# Redesigning a minibinder against an Skp family chaperone

The target is the Skp family chaperone for outer membrane proteins from Negativicoccus succinicivorans.

Target sequence: MFKTSMMTAVLAAGTVLSACAAGTGVLNVDMALQASPKYQPMVQQMQKVEQQYAPQLKAMEADLNQMKTQQEQQQAMQGKYKALIQSYMQDREKATAALQKDLNKATQEVLRDQKLDIILAQPVQIAAKAKDEKVVDVTPEVAAKLKK

Starting binder: MNLREIKATYPEEQRRVALVALFAIEDYLEEAERAGDEEAAREGRDALRKLRSKGSSKEEIRAALDAFRSGAITLEQLIEIVRR

Predicted complex (target, then binder):
Amino acid sequence: MFKTSMMTAVLAAGTVLSACAAGTGVLNVDMALQASPKYQPMVQQMQKVEQQYAPQLKAMEADLNQMKTQQEQQQAMQGKYKALIQSYMQDREKATAALQKDLNKATQEVLRDQKLDIILAQPVQIAAKAKDEKVVDVTPEVAAKLKK
Amino acid sequence: MNLREIKATYPEEQRRVALVALFAIEDYLEEAERAGDEEAAREGRDALRKLRSKGSSKEEIRAALDAFRSGAITLEQLIEIVRR
């Protein structure tokens, strides 16, 4: 009785896992972002943020350089300069937010479309991989989604 | 880590964003210590150690700093890379 029932419904779990075993995607973020029509506006806004903050940040760096101890510098950064640094960080984040949101959406879609477990964002070099590990460069697919 | 160490460790074009990373890691560490989160505090101390390190991990950190400077990665992603 069990022999007949089992012969018609058995899937090779190992074969299914191998067929569903996903690789790793690697993404060159800089190249993918350059495909977006939002890229040049972001670059221009980042330049404006740098110009806006440059005098204050330069004055801060000069003041920190005059301090004798690491403790004094840390206290100044977390004290009188905290609001300046936080404002600079926030304005940088605002400048990149729309494009970073688009990038996050595009990478999630490519992850799903190509059945990958993970996408590694490069600005860093791949230090190592297993010799039989599949690595897929997903930069063109992500760039294509950002073009729209 | 202080401004003198940043100047000695990073080229001129990366010094400002390295200072920002230092600020963010120190802020993270202070929060973890105040909350009594020892695992987060240990991660913050390790990140500070890596930010001042030399050798192969420094090349990874420098690449991440360039990506952050250009807007290719967020500050949160930069800190995650440095914490590794």
């Amino acid at each position: 009785m069990f022999k007949t029932s089992m012969m018609t419904a058995v899937l090779a779990a190992g074969t299914v896992l191998s067929a569903c075993a996903a690789g790793t995607g690697v993404l060159n973020v800089d190249m993918a972002l350059q495909a977006s029509p939002k890229y040049q506006p972001m670059v221009q806004q980042m330049q404006k943020v740098e110009q806006q903050y440059a005098p204050q940040l330069k004055a801060m760096e000069a003041d920190l350089n005059q301090m004798k101890t690491q403790q004094e510098q840390q206290q100044a950064m977390q004290g009188k300069y905290k609001a300046l640094i936080q404002s600079y960080m926030q304005d940088r984040e605002k400048a990149t937010a729309a494009l970073q949101k688009d990038l996050n959406k595009a990478t999630q879609e490519v992850l799903r479309d190509q059945k990958l477990d993970i996408i590694l964002a490069q600005p860093v070099q791949i230090a190592a991989k297993a010799k039989d590990e599949k690595v897929v460069d997903v930069t063109p697919e992500v760039a294509a989604k950002l073009k729209k | 880590m202080n401004l003198r160490e940043i100047k000695a460790t990073y080229p001129e074009e990366q010094r400002r964003v390295a200072l920002v990373a230092l600020f963010a890691i120190e802020d993270y560490l202070e929060e973890a210590e105040r909350a009594g989160d020892e695992e987060a505090a240990r991660e913050g101390r390790d990140a500070l150690r890596k930010l001042r390190s030399k050798g192969s991990s420094k090349e990874e950190i420098r690449a991440a700093l360039d990506a952050f400077r250009s807007g290719a990665i967020t500050l949160e992603q930069l800190i995650e890379i440095v914490r590794r």

All structures and binding effects here are computed predictions, not measurements.

## Round 1: L3->S, A72->Q, I81->L

Binder L3, in helix 1, rests against target E61, L64 and N65; loop residue A72 makes a backbone hydrogen bond to target Q100; I81 has no steady partner. Predicted affinity declines, so the starting design remains the current lead. S3 hydrogen-bonds to target N65 and Q73, Q72 to target D30, and L81 meets target M6. But the pose shifts and binder R16 loses its salt bridges to target E50 and E61, which may outweigh those gains.

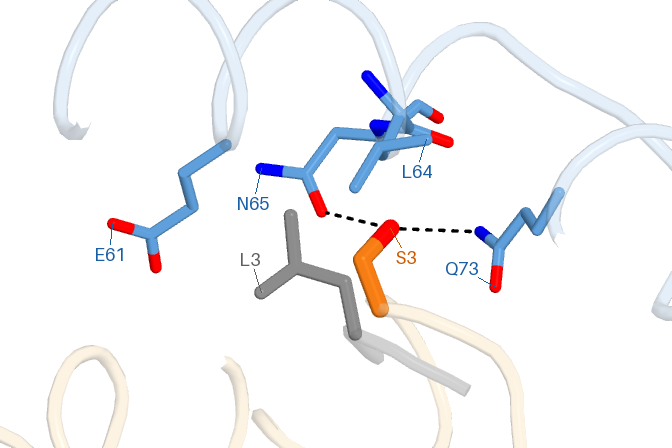
L3->S beside target E61, L64, N65 and Q73, with the old side chain gray, the new one orange and target residues blue. Only one of the repeated predictions is pictured each time, with dashes for its possible hydrogen bonds; the text counts only contacts that most of the models share.

## Round 2: N2->K, E30->N, A64->I

Binder N2, in the opening loop, lies against target Q70, while E30 and A64 graze target Q78 and P123, respectively. Placed in the current lead, these replacements shift predicted binding very unfavorably and are dropped. No reliable pose emerges, and the blame cannot be divided.

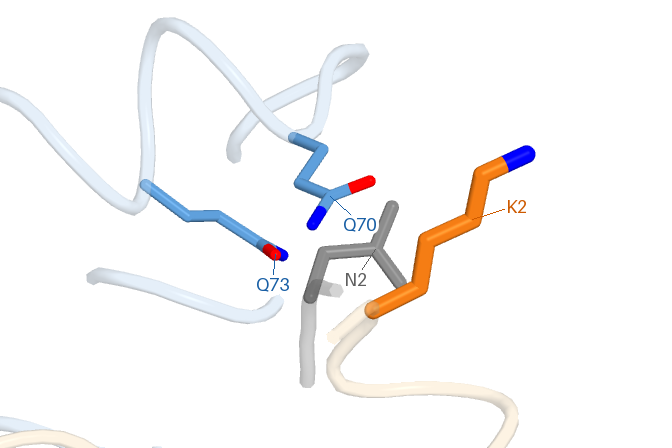
N2->K near target Q70 and Q73.

## Round 3: S70->R, G71->W, A72->Y

Binder S70 ends helix 4, brushing target D30 and M42; G71 and A72 make backbone hydrogen bonds to target Q100. In this variant, predicted recognition is far poorer, and the lead stands. Its placement is uncertain, but adjacent aromatics, one displacing a flexible glycine, could distort the loop.

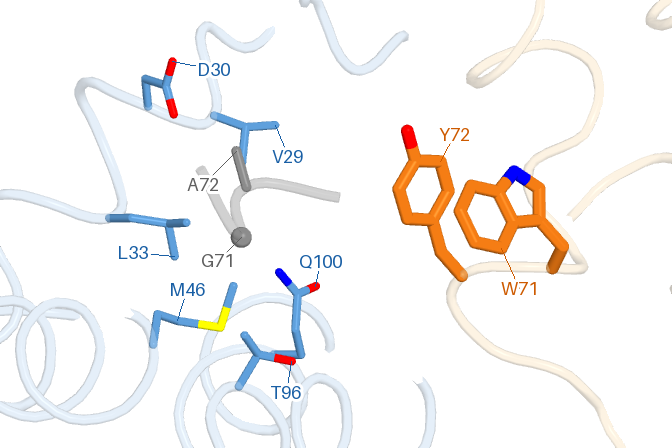
G71->W and A72->Y, laid onto the earlier pose, near target D30, L33 and Q100.

## Round 4: L3->F, V20->F, D27->M

Binder L3 contacts target E61, L64 and N65; in helix 2, V20 meets target Y88 and M89, and D27 skims target Q78 and K82. Engineered into the lead, the set loosens modelled binding and is discarded. F20 adds target I85 and R92, and M27 reaches target Q86 and M89. However, F3 loses target L64 and R16 loses target E50, so the extra bulk may compromise the fit elsewhere.

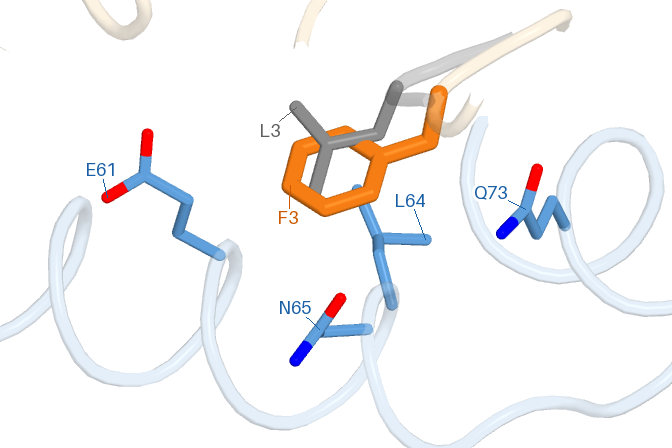
L3->F beside target E61, L64, N65 and Q73.

## Round 5: R16->P

Binder R16, in helix 2, forms salt bridges with target E50 and E61 and leans on target L57 and Y88. Predicted affinity falls steeply, so arginine stays. There is no dependable pose, but proline removes the charge and can disrupt a helix; either could account for the loss.

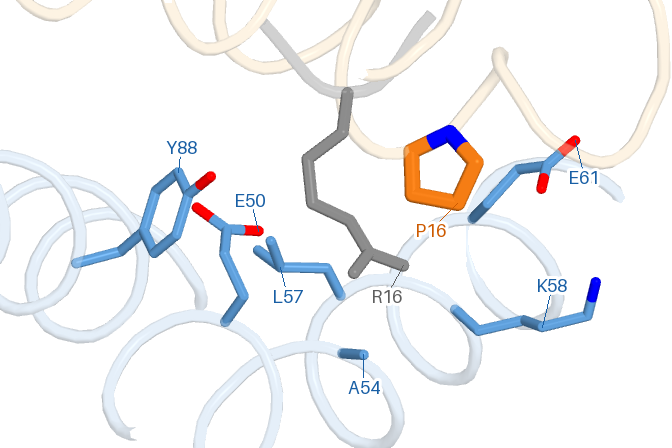
R16->P among target E50, L57, E61 and Y88.

## Round 6: L19->N

Binder L19, a helical turn along, sits against target M77. Placing asparagine here shifts computed binding unfavorably, and leucine is kept. N19 hydrogen-bonds to target E61, but the binder moves, separating R16 from target E50. A polar amide probably suits this greasy patch less well.

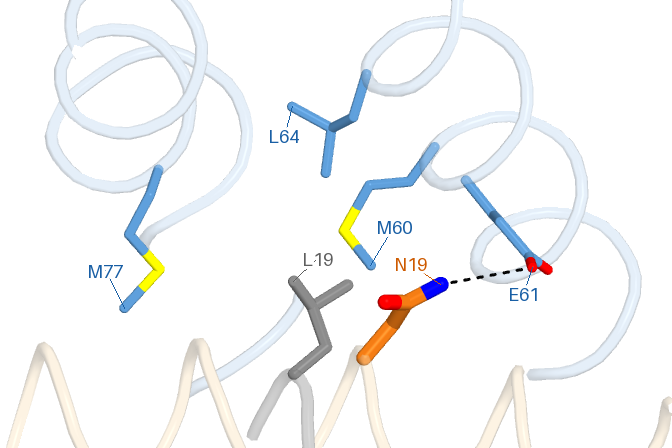
L19->N among target M60, E61, L64 and M77.

## Round 7: E26->V

Binder E26, in helix 2, lies against target Q74. In the valine variant, predicted recognition is much poorer, so glutamate remains. The complex cannot be modelled confidently. Valine's shorter, nonpolar side chain and weaker helix preference may matter, though the modest original contact hardly explains so large a loss.

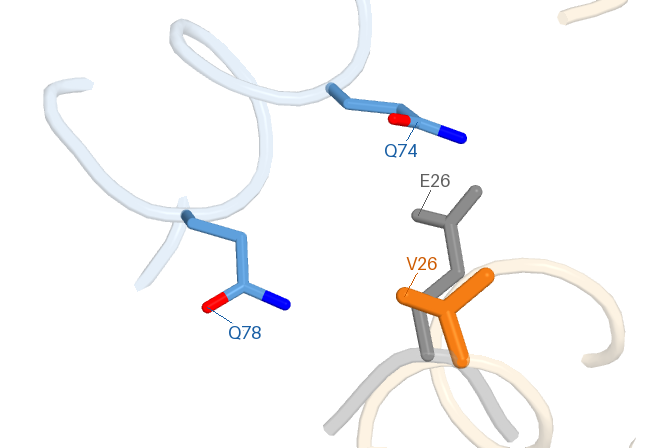
E26->V near target Q74 and Q78.

## Round 8: R16->Y, A63->W, R69->E

Binder R16 pairs with target E50 and E61; in helix 4, A63 grazes target P123, and R69 target M46 and R92. Built into the lead, these replacements greatly loosen predicted binding and are rejected. No trustworthy pose results. Losing the R16 salt bridges is a plausible cause, though not isolated here.

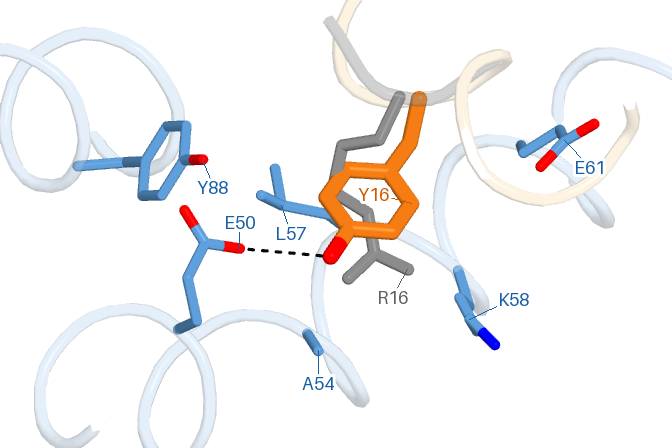
R16->Y among target E50, L57, E61 and Y88.

## Round 9: N2->D

Binder N2 touches target Q70. Predicted affinity improves, and this variant becomes the current lead. D2 touches the same glutamine, so the contacts do not explain the gain. A negative charge just ahead of helix 1 might stabilize that helix's amino end.

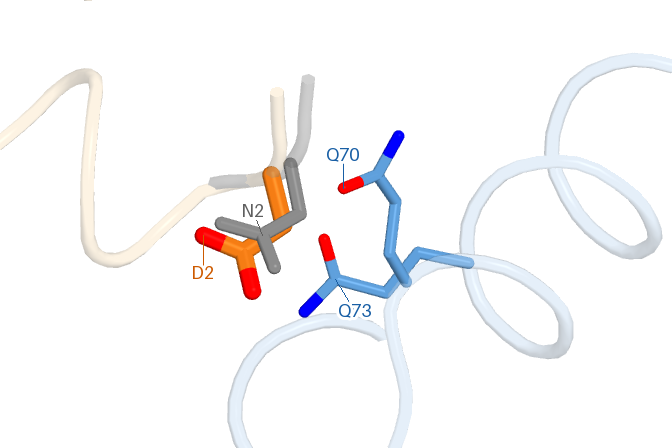
N2->D near target Q70 and Q73.

## Round 10: R16->K, L19->F, R69->F

Binder R16 bridges target E50 and E61, L19 meets target M77, and R69 brushes target M46 and R92. Introduced into the lead, the trio shifts expected binding sharply for the worse and is dropped. The pose is unresolved. Retaining a positive charge at position 16 is not enough in this combination, perhaps because lysine has different hydrogen-bonding geometry or the phenylalanines fit poorly.

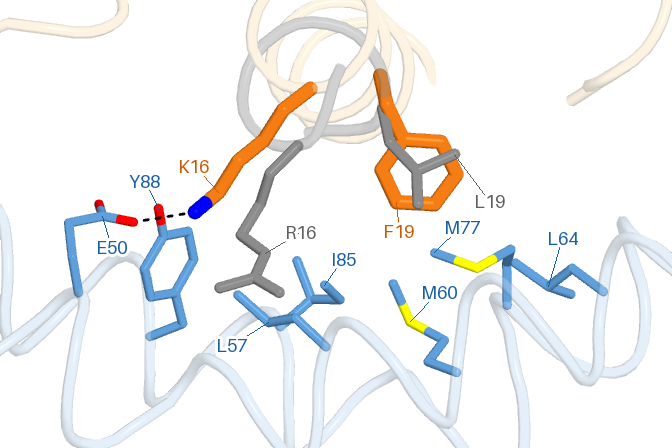
R16->K and L19->F near target E50, L57, L64 and M77.

## Round 11: M1->N, D2->N, E60->M

Binder M1 makes a backbone hydrogen bond to target Q70, which D2 also touches; E60 skims target P123. In this variant, modelled recognition is poorer, and the lead is unchanged. N1 bonds to target Q73, N2 keeps target Q70, M60 grazes target Q125, and L3 loses target E61. Undoing the favorable aspartate likely contributes.

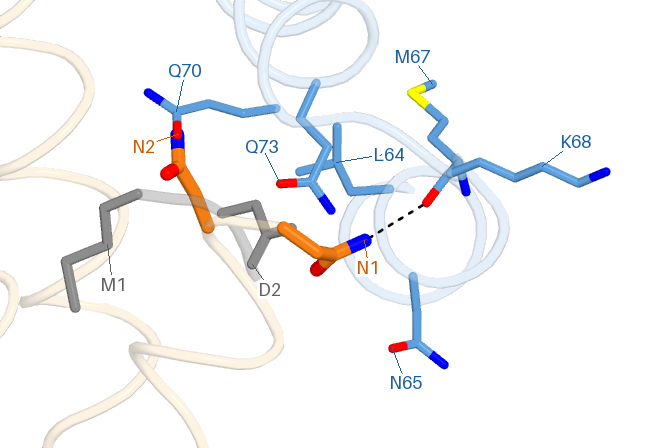
M1->N and D2->N near target Q70 and Q73, with the old binder laid onto the new pose.

## Round 12: I73->M

Binder I73, in the loop after helix 4, makes only glancing contact with target Q100. Engineered into the lead, methionine loosens predicted binding and is not retained. M73 brushes target Q100 and P123, a difference that offers no clear explanation.

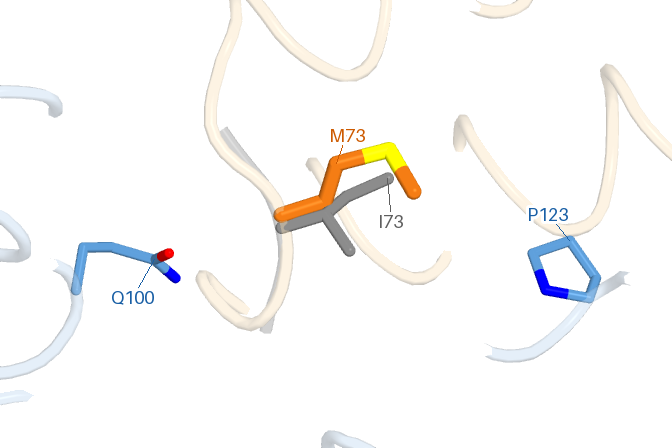
I73->M near target Q100 and P123.

## Round 13: F23->M, S70->R, R83->F

Binder F23, in helix 2, covers target M77, Q78, K82, I85 and Q86; S70 skims target D30, M42 and M46; R83 has no steady partner. Predicted affinity improves, and all three replacements enter the lead.

In a shifted pose, M23 nestles against target M60, M77 and I85, and R70 forms a salt bridge with target D30, although R16 loses target E50. F83 remains unengaged. The new charge pair and methionine's adaptable packing are plausible contributors, neither isolated. R70 also appears in round 3, so any benefit presumably depends on its company.

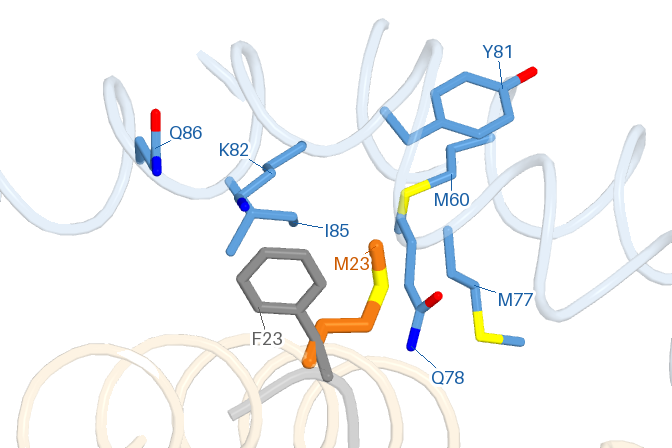
F23->M among target M60, M77, K82 and I85.

## Round 14: M23->W, A32->V, R84->F

Binder M23 contacts target M60, M77 and I85, and A32 target F2; terminal R84 touches target L120 and hydrogen-bonds to the backbone of target A121. Placed in the lead, the set shifts computed binding very unfavorably and is discarded. No convincing pose emerges. Tryptophan may be too bulky, but the other replacements could equally be responsible.

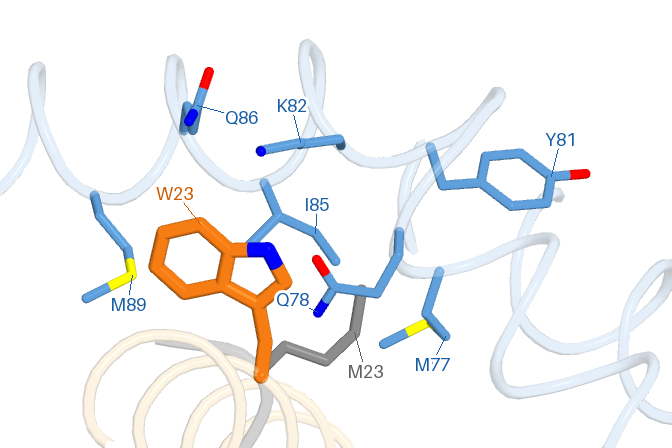
M23->W among target M77, K82, I85 and M89.

## Round 15: A67->G, F68->M, R70->Y

In binder helix 4, A67 has no steady partner, F68 rests on target M89 and R92, and R70 pairs with target D30. In this variant, predicted recognition is far poorer, so the lead holds. The geometry is uncertain, but tyrosine cannot keep the salt bridge, and glycine may weaken the helix.

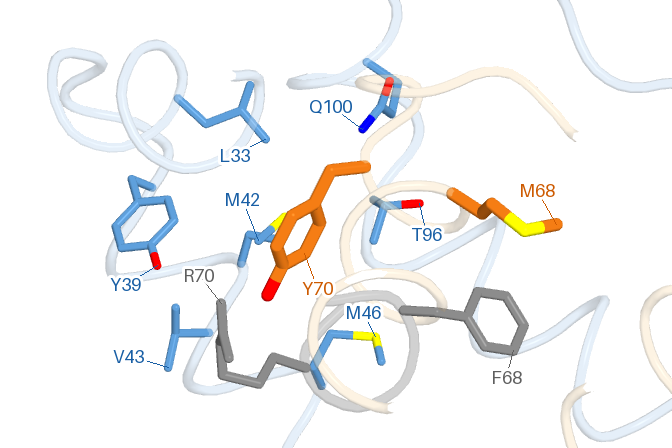
R70->Y and F68->M, laid onto the earlier pose, near target L33, M42, M46 and T96.

## Round 16: A64->F

Binder A64, in helix 4, just reaches target P123. Built into the lead, phenylalanine greatly loosens modelled binding, and alanine stays. The binder finds no reliable placement, as with the set containing A64->I, suggesting little room for a large side chain here.

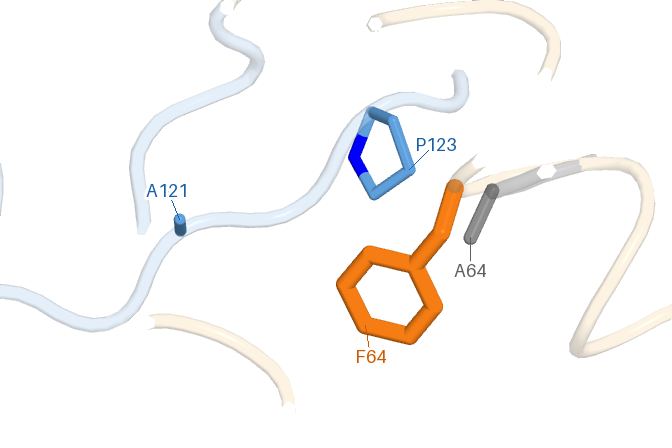
A64->F, laid onto the earlier pose, near target A121 and P123.

## Round 17: E31->Y

Binder E31, in helix 2, lies against target F2. Predicted affinity drops far below the lead's, and the replacement is rejected. An aromatic partner for phenylalanine sounds reasonable, but no credible pose results, and the contacts leave the loss unexplained.

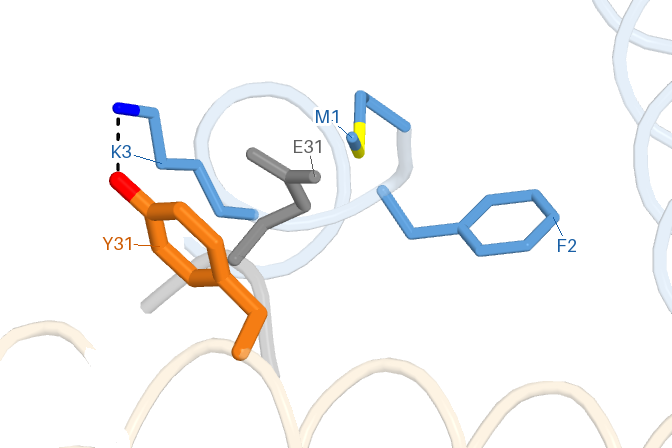
E31->Y near target M1, F2 and K3.

## Round 18: L3->Y, K50->R, A72->L

Binder L3 now touches target L64, N65 and Q73, and A72 target D30; K50, in helix 3, has no steady partner. Placed in the lead, these replacements shift predicted binding favorably and are carried forward.

As the pose adjusts, Y3 adds target E61 while keeping L64 and N65. L72 lies against target D30 and L33 and makes a backbone hydrogen bond to target Q100. R16 regains target E50, while R50 stays unengaged. Fuller packing at both sites may seat the binder better, though no single replacement can take the credit.

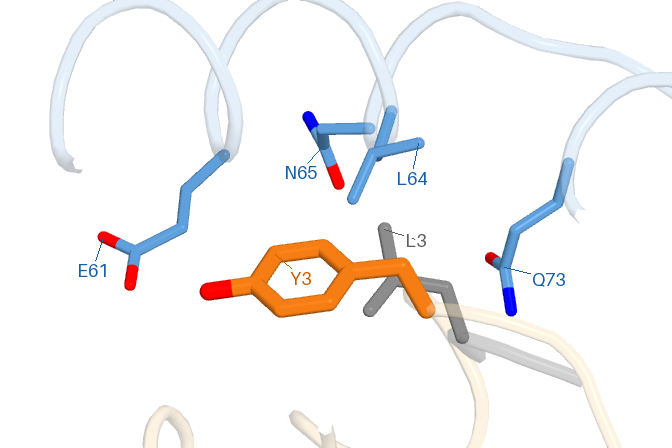
L3->Y beside target E61, L64, N65 and Q73.

## Round 19: I25->T, D27->I, R62->I

Binder D27 hydrogen-bonds to target Q78; I25 and R62 lack steady partners. In this variant, predicted recognition is poorer, and the lead is kept. I27 meets target K82, I85 and Q86, T25 reaches target F2, and I62 stays unengaged. The pose moves, costing R16 its bridge to target E50, and binder M1 and Y3 their backbone bonds to target Q70 and Q73. The new packing apparently does not repay those losses.

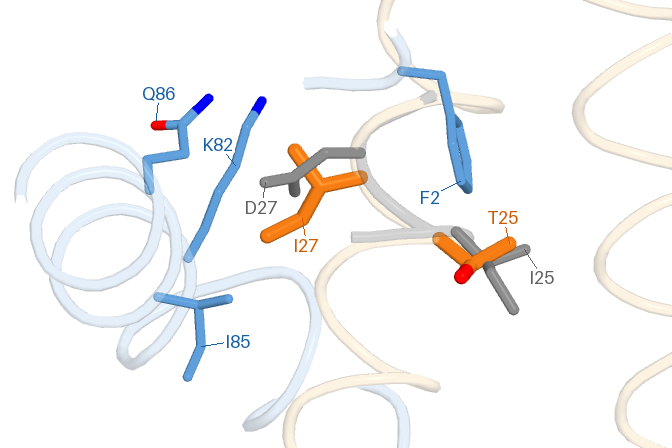
D27->I and I25->T near target F2, K82, I85 and Q86, with the old binder laid onto the new pose.

## The resulting design

The best design comes from round 18 and carries N2->D, L3->Y, F23->M, K50->R, S70->R, A72->L and R83->F. It is predicted to bind far better than the start, with a confidently modelled interface.

Final binder: MDYREIKATYPEEQRRVALVALMAIEDYLEEAERAGDEEAAREGRDALRRLRSKGSSKEEIRAALDAFRRGLITLEQLIEIVFR

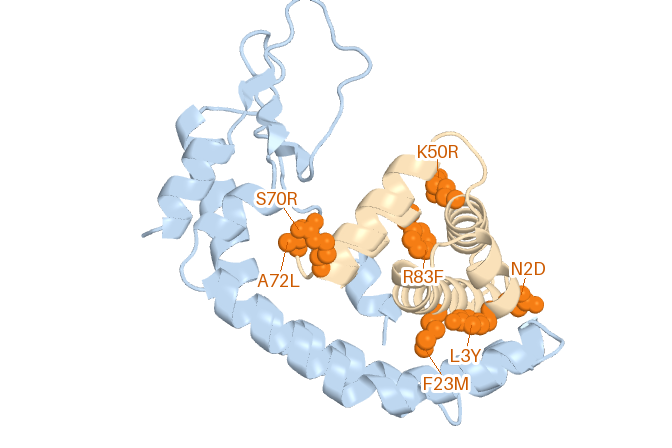
The final complex, with the target pale blue, the binder pale orange and side chains that differ from the start as orange spheres.

## What this target wants

The predictions favor a hydrophobic stripe on binder helix 2, flanked by polar contacts. Medium-sized L19, V20 and M23 cover target L64, M77, I85 and M89. At one end, arginine at position 16 pairs with target E50 and E61; at the other, E26 and D27 meet target Q74 and Q78. Single replacements support keeping R16, L19 and E26.

Near the binder's amino terminus, they favor aspartate at position 2, the only gain isolated. Combined replacements support tyrosine at 3 against target E61, L64 and N65, arginine at 70 opposite target D30, and leucine at 72 against target L33. Backbone hydrogen bonds tie binder F68 to target R92, and G71 and L72 to target Q100.

The predictions argue against bulk at binder position 64, tyrosine at 31, methionine at 73 and, less certainly, aromatics at 71 and 72. Extra contacts alone are a poor guide: several variants gain them while disturbing existing polar contacts, and are predicted to bind less well.